Target: DUF2867 domain-containing protein from Marinomonas.

Target sequence: MLDVPNAAAINRLMANAYFTDCFTHRTLNKGQSAMQVWLDMANNTPKWVDCIMWIRNRVVALFGLKKLSLIGDVIPAKQACDYLVGDQVGIFKVLFSRDQEVILEGRDKHLDVKLSLFLEPEGHVLKLYVTTVVHVKNRFGKVYMFFVVPIHKKVVPASLARLELVK

Starting antibody Fv, numbered sequentially along each chain: VH: QVQLVQSGAEVKKPGASVKVSCKGSGYTFEYLLIHWVRQAPGQRLEWIGEIILYYRGTKYNQKFKGRVTLTVDISASTAYMELSSLRSEDTAVYYCARSNFSSHIGFEIWGQGTLVTVSS VL: DVVMTQSPLSLPVTPGEPASISCRSSQSLAGAYGNYYLNWYLQKPGQSPQLLIYGLSKRASGVPDRFSGSGSGTDFTLKISRVEAEDVGVYYCMQDYYYPFTFGQGTKVEIK

This is the structural model for those sequences.
Amino acid sequence: MLDVPNAAAINRLMANAYFTDCFTHRTLNKGQSAMQVWLDMANNTPKWVDCIMWIRNRVVALFGLKKLSLIGDVIPAKQACDYLVGDQVGIFKVLFSRDQEVILEGRDKHLDVKLSLFLEPEGHVLKLYVTTVVHVKNRFGKVYMFFVVPIHKKVVPASLARLELVK
Amino acid sequence: QVQLVQSGAEVKKPGASVKVSCKGSGYTFEYLLIHWVRQAPGQRLEWIGEIILYYRGTKYNQKFKGRVTLTVDISASTAYMELSSLRSEDTAVYYCARSNFSSHIGFEIWGQGTLVTVSS
Amino acid sequence: DVVMTQSPLSLPVTPGEPASISCRSSQSLAGAYGNYYLNWYLQKPGQSPQLLIYGLSKRASGVPDRFSGSGSGTDFTLKISRVEAEDVGVYYCMQDYYYPFTFGQGTKVEIK
Repeated sequence: MLDVPNAAAINRLMANAYFTDCFTHRTLNKGQSAMQVWLDMANNTPKWVDCIMWIRNRVVALFGLKKLSLIGDVIPAKQACDYLVGDQVGIFKVLFSRDQEVILEGRDKHLDVKLSLFLEPEGHVLKLYVTTVVHVKNRFGKVYMFFVVPIHKKVVPASLARLELVK
Repeated sequence: QVQLVQSGAEVKKPGASVKVSCKGSGYTFEYLLIHWVRQAPGQRLEWIGEIILYYRGTKYNQKFKGRVTLTVDISASTAYMELSSLRSEDTAVYYCARSNFSSHIGFEIWGQGTLVTVSS
Repeated sequence: DVVMTQSPLSLPVTPGEPASISCRSSQSLAGAYGNYYLNWYLQKPGQSPQLLIYGLSKRASGVPDRFSGSGSGTDFTLKISRVEAEDVGVYYCMQDYYYPFTFGQGTKVEIK
């Protein structure tokens, strides 16, 4: 079982998921909201992640599929407090937004990806939970996930580590 | 205008099961939840659980875990709560209520309630 | 489980007078930016509960402005500025921050 806090709203969306995982990270508690932490991660994406996304986009373009924008294209869209449910954040759309948890959704004809960022304040330390939930829609989605999962397992911790470079 | 219509009152013996229905509209909406709440005579409201209808994901109050099952038939626009191994203390009015996963407005729409009486 | 405690449990009121109901939670219901997960419901005699207040202080659709909610941390208050005959019933506070969601004992408001 994943170590996702019981209070996290993402727990309601896990039924029949093809893939789930959860990564944790600790950082300085500055009173930030979940949306602000997400924007901080997006604005500090490692260059090798951008490279992977660039390569992926070229591969899918060869097969006539949609390109995805790079996650780092979020800035300077909005301040964290200005994001509403339904707003676009990079390649994702805001599905759920509270101070303690934001859930972003990315959809295409093969996959439905939900990314939850849940915050647990512990005094001067802020504990983060990044939970990924994927529902596949067809066999191509299953094949795609087979190749993407190893990369995802490296990308999320690396993106979380970049939070230590913010201020 | 939007209504939740529940099945009629039931009388059951201890050890039996009861299945209460909650018919509504818009049950194909991906992020719609149905909650179940009960009220024993003279007692407070007690949350039983919820189901997110499209994904069929459930959360149960641990007090009822193992005895309660929430399901949905989207084609019939009907959600169900089944409570098994009934006891006399399960005598209560059972309500369904709906919410939207993405909003913070609480339970705006409630069913009329279903009285379940458990007696020998 | 988060315990919700209401006081008073019975509140006789005179029409036209203010009324106030307290609710206390065993844990803070505040989000990181001060949003609250505290709701108030009214159950009129013989009816299903109806939502009055959500998110601490926001009135549900169709709820008169004589109803207001306030509070902080673990202490919450529902106020009725001028009670009307239609306001009789049992008032419940409810938290939807922690699973399982929990209700207070209820406060029976009746005309005296």

All structures and binding outcomes here were predicted by computation, not measured.

Heavy-chain E50Y and F101D together rendered the binder far less potent in predicted binding than the start. In CDR-H2, Glu50 had formed a salt bridge with target Arg12, while Phe101 in CDR-H3 had packed against target Ala9, Arg12, Leu13, Leu95, Phe96 and Ile103. No reliable pose emerged, and neither substitution could be blamed alone.

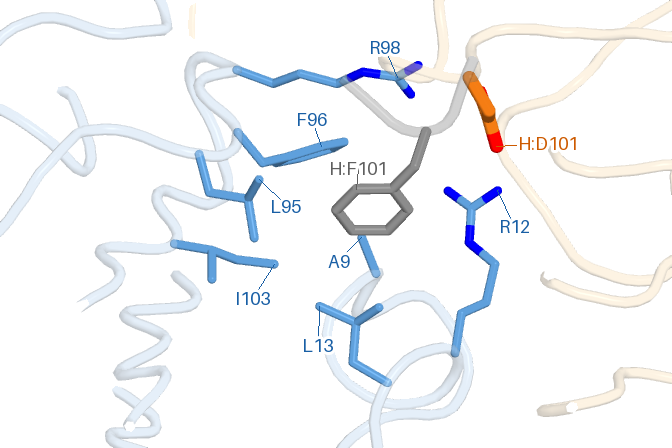
Heavy-chain F101D overlaid on the earlier pose, with the old side chain gray, the new one orange, and target residues including Leu13, Leu95 and Phe96 blue. Only one of the repeated predictions is pictured each time, with dashes for its possible hydrogen bonds; only those that persist from model to model count as bonds in the text.

The variant carrying heavy-chain E30I and light-chain Y33K had a predicted grip no tighter or looser than before. In CDR-H1, Ile30 gave up a salt bridge to target Arg107 but removed a negative charge near target Glu105 and Asp112. In CDR-L1, Lys33 only grazed target Cys81, whereas Tyr33 had contacted Gln32, Ser33 and Asp99. Gains and losses may have cancelled, and the start remained the current lead.

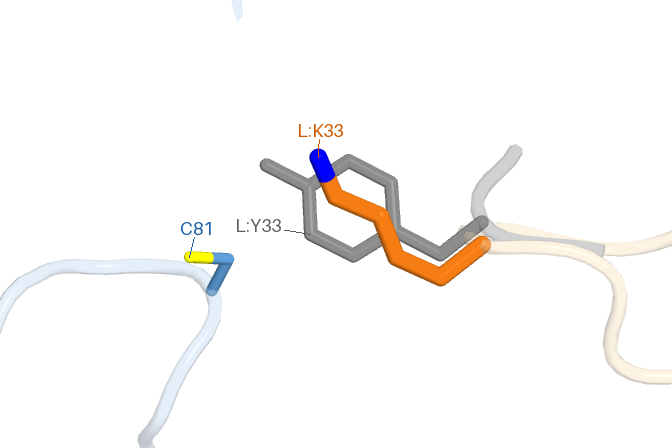
Light-chain Y33K beside target Cys81, with the old binder overlaid on the new pose.

With heavy-chain F101L and light-chain Y98D in place, the binder was predicted to underperform the current lead. Leucine removed the aromatic ring from the target's hydrophobic patch, while Tyr98 in CDR-L3 had made no steady target contact. The pose was uncertain, and the two effects could not be separated.

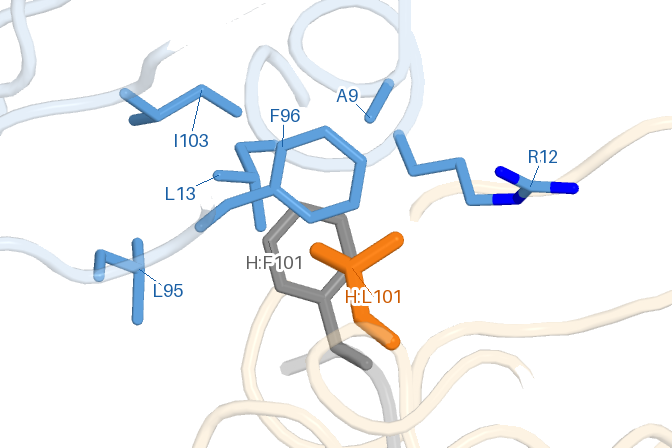
Heavy-chain F101L among target Ala9, Arg12, Leu13, Leu95, Phe96 and Ile103.

With heavy-chain I52L, the binder was expected to bind less tightly. Ile52 in CDR-H2 had only brushed target Arg12 and Leu13, and the variant could not be placed with confidence. Such light contacts did not explain the loss.

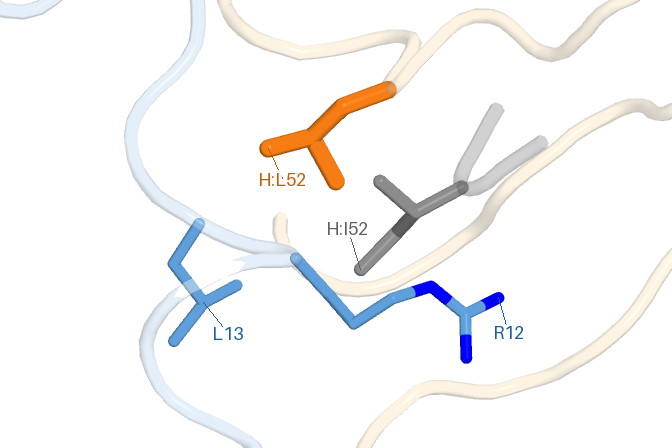
Heavy-chain I52L beside target Arg12 and Leu13.

Next to the current lead, the light-chain Y33Q variant was predicted to bind better. Gln33 exchanged tyrosine's contacts for packing against target Cys81 and a hydrogen bond to Ser97. The pose shifted: light-chain Ala32 and Tyr97 gained hydrogen bonds to target Asp99, perhaps helping to offset contacts lost by heavy-chain Phe101 and Ser102. This variant became the current lead.

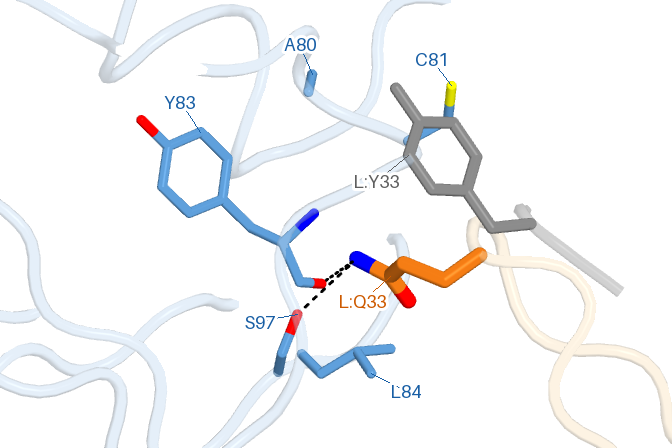
Light-chain Y33Q near target Cys81 and Ser97, with the old binder overlaid on the new pose.

The heavy-chain F101D variant bound far worse, according to the prediction. Phe101 had rested against target Leu13, Leu95 and Phe96, and no dependable pose remained without it. A short, charged aspartate was probably ill suited to covering that nonpolar surface.

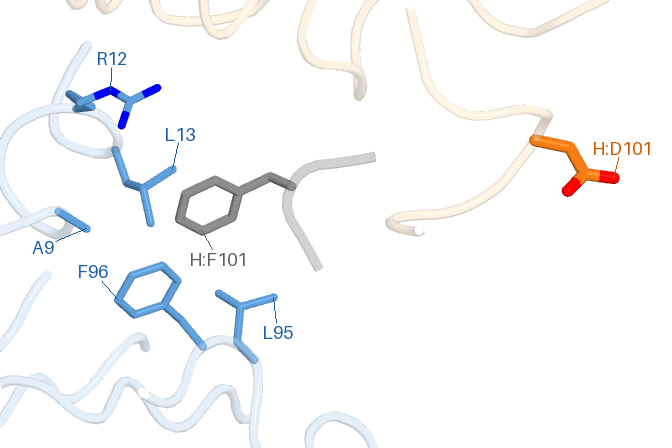
Heavy-chain F101D overlaid on the earlier pose, near target Leu13, Leu95 and Phe96.

Heavy-chain Y31M and H104T rendered the binder far less potent in computed binding. Tyr31 in CDR-H1 had packed against target Leu95, Glu105 and Lys114 and hydrogen-bonded to Glu105, while His104 in CDR-H3 had hydrogen-bonded to target Arg98. Methionine lacked the hydroxyl and threonine the reach, so either could have mattered. The new pose was unresolved.

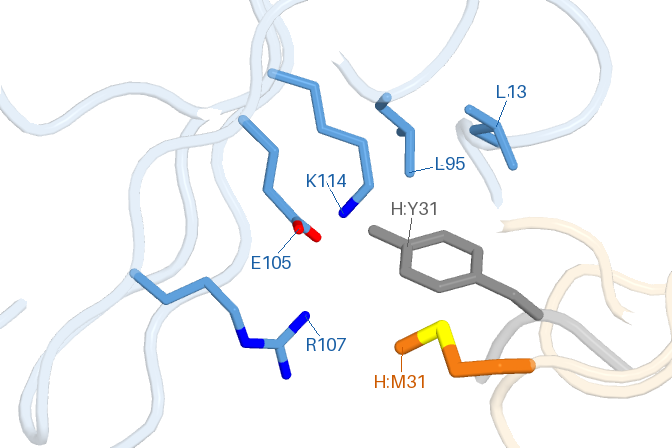
Heavy-chain Y31M overlaid on the earlier pose, near target Leu95, Glu105 and Lys114.

The heavy-chain E50Y variant's modelled grip was about as tight as before. Tyrosine replaced the salt bridge to target Arg12 with packing and a hydrogen bond. That apparently compensated, even though light-chain Tyr99 lost its bond to the arginine and heavy-chain Lys59 brought a like charge close. The substitution was not kept.

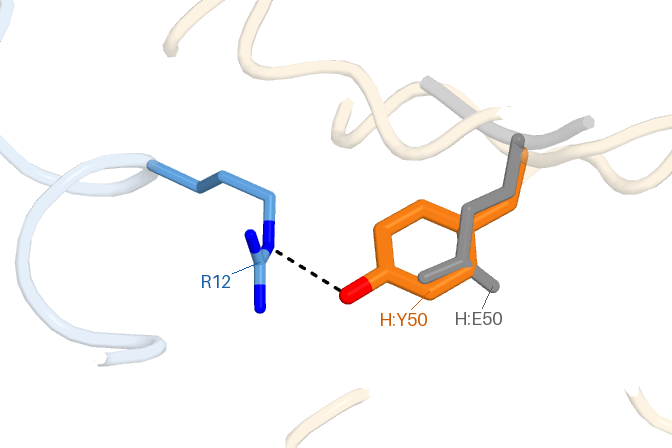
Heavy-chain E50Y beside target Arg12.

With heavy-chain Y55L in place, the binder fell far short of the current lead in predicted binding. Tyr55 in CDR-H2 had lain against target Leu13, Ala15 and His135 and hydrogen-bonded to Lys114. Leucine gave no trustworthy pose, suggesting that the ring, its hydroxyl or both were needed.

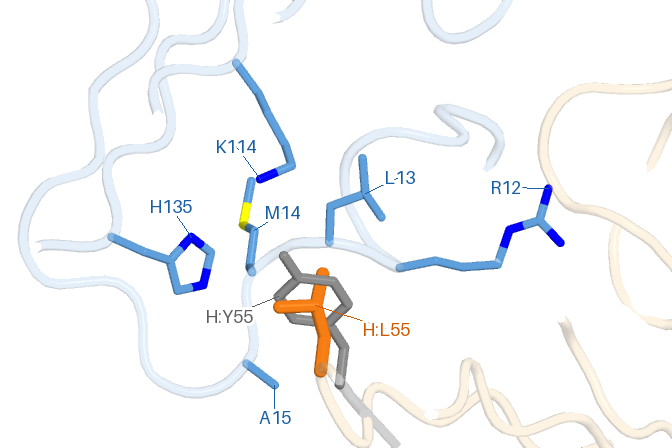
Heavy-chain Y55L near target Leu13, Ala15, Lys114 and His135.

With heavy-chain F101L alone, the binder was expected to bind far less tightly. Leu101 still reached target Leu13 and Phe96, but neither it nor neighbouring Ser102 packed against target Leu95 any longer. Hydrophobicity alone seemed insufficient without the breadth of the phenyl ring.

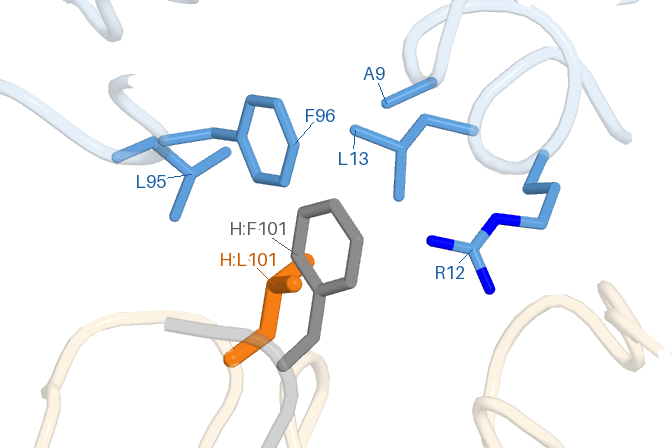
Heavy-chain F101L near target Leu13, Leu95 and Phe96.

Compared with the current lead, the light-chain Y97R variant was predicted to bind better. Tyr97 in CDR-L3 had packed against target Arg98 and hydrogen-bonded to Asp99. Arginine instead formed a salt bridge with Asp99, a charge pairing that plausibly explained the gain. Heavy-chain Phe101 also traded target Leu95 for Ile103. Y97R was carried forward alongside Y33Q.

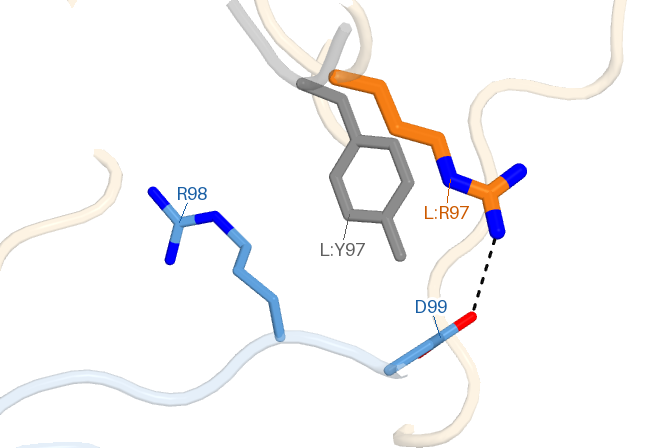
Light-chain Y97R beside target Arg98 and Asp99.

The variant with light-chain G31D and Q33Y bound better, by prediction. In CDR-L1, Gly31 had skimmed target Asp99, and Asp31 only skimmed Gln100. The restored Tyr33 left glutamine's site around target Cys81, hydrogen-bonded to the target's Gln32 backbone and packed against Asp99, Gln100, Leu119 and Pro121. The pose shifted, bringing heavy-chain Leu33 onto target Arg12 and heavy-chain Tyr54 onto target Leu13 and Lys114. Glutamine had earlier beaten tyrosine, so the surrounding sequence may have mattered, and neither substitution earned sole credit. Both entered the current lead.

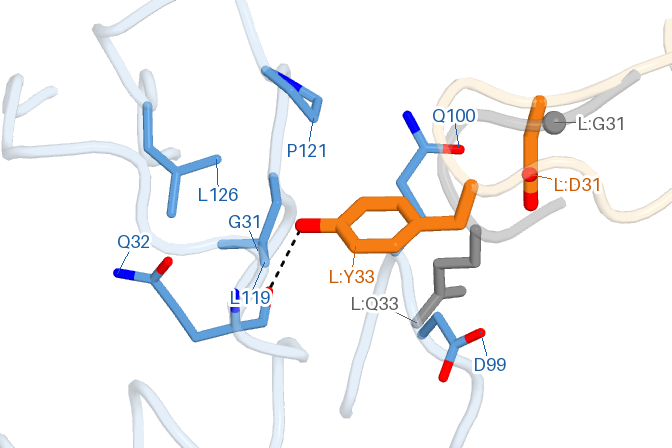
Light-chain G31D and Q33Y near target Gln32, Asp99, Gln100, Leu119 and Pro121, with the old binder overlaid on the new pose.

Heavy-chain G57D and light-chain Y33F rendered the binder far less potent in modelled binding. Phe33 kept the ring's packing but lost the hydrogen bond to the target's Gln32 backbone. In CDR-H2, Gly57 had scarcely met target Ala15, whereas Asp57 formed a salt bridge with target Arg12. Heavy-chain Tyr31, Leu33 and Tyr54 also lost contacts. The missing hydroxyl or the replaced glycine could have been responsible.

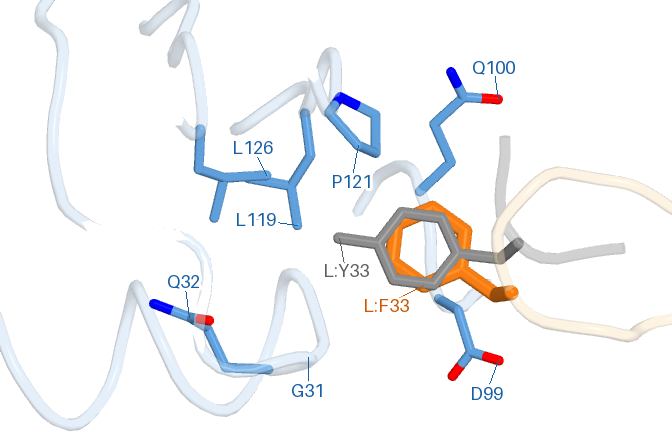
Light-chain Y33F near target Gln32, Asp99, Gln100, Leu119 and Pro121.

The light-chain F101Q variant's computed grip was no tighter or looser than before. This CDR-L3 position only grazed target Arg12 with either side chain, which probably explained its tolerance. The current lead was unchanged.

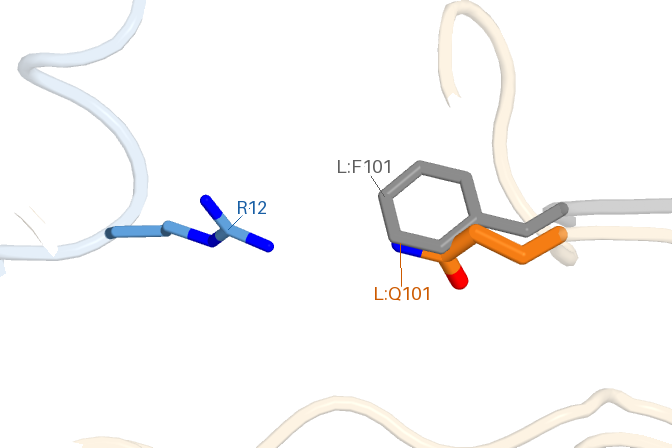
Light-chain F101Q beside target Arg12.

With heavy-chain S102F and light-chain F101Q in place, the binder was predicted to underperform the current lead by a wide margin. Ser102 in CDR-H3 had packed against target Val85 and hydrogen-bonded to the Leu95 backbone. Phenylalanine packed against those residues without the bond, and heavy-chain Tyr54 lost its hold on target Leu13 and Lys114. Because F101Q alone had been neutral, S102F was the likely cause.

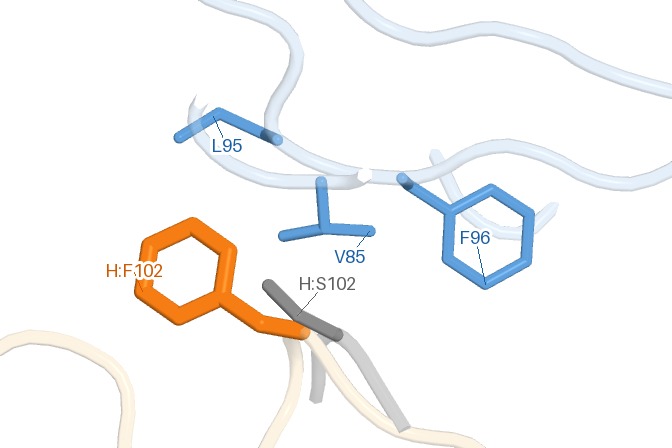
Heavy-chain S102F near target Val85, Leu95 and Phe96.

The best design differed from the start by light-chain G31D and Y97R, and was predicted to bind far better, with a confidently modelled interface.

Its sequence: VH: QVQLVQSGAEVKKPGASVKVSCKGSGYTFEYLLIHWVRQAPGQRLEWIGEIILYYRGTKYNQKFKGRVTLTVDISASTAYMELSSLRSEDTAVYYCARSNFSSHIGFEIWGQGTLVTVSS VL: DVVMTQSPLSLPVTPGEPASISCRSSQSLADAYGNYYLNWYLQKPGQSPQLLIYGLSKRASGVPDRFSGSGSGTDFTLKISRVEAEDVGVYYCMQDRYYPFTFGQGTKVEIK

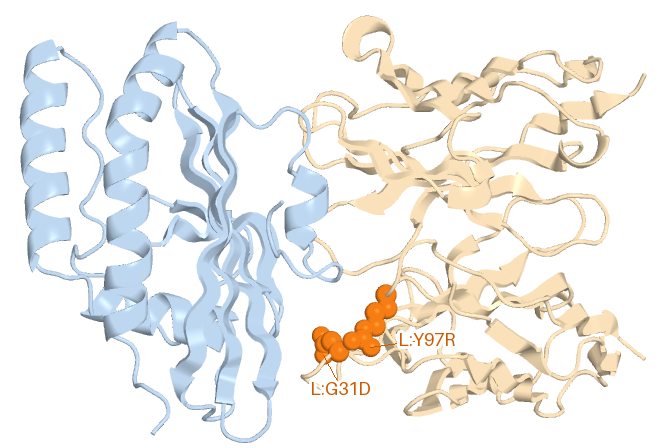
The final complex, with the target pale blue, the binder pale orange and side chains that differ from the start as orange spheres.

Overall, the predictions favored aromatic side chains on the heavy chain: Phe101 against the target's Leu13, Leu95 and Phe96 patch, and Tyr55 near target His135. They also favored heavy-chain Ile52 and a small hydrogen-bonding residue at heavy-chain position 102. Heavy-chain Tyr31 and His104, facing target Glu105 and Arg98, were supported only as a pair, while heavy-chain position 50 could meet target Arg12 with glutamate or tyrosine.

On the light chain, they favored Arg97, which paired with target Asp99 when introduced, although that bridge was not among the final contacts. Position 33 did best with a hydrogen-bonding side chain, either glutamine or, alongside Asp31 and Arg97, tyrosine. The clearest things to avoid lay on the heavy chain: aspartate at 101, leucine in place of the rings at 55 or 101, and probably bulk at 102.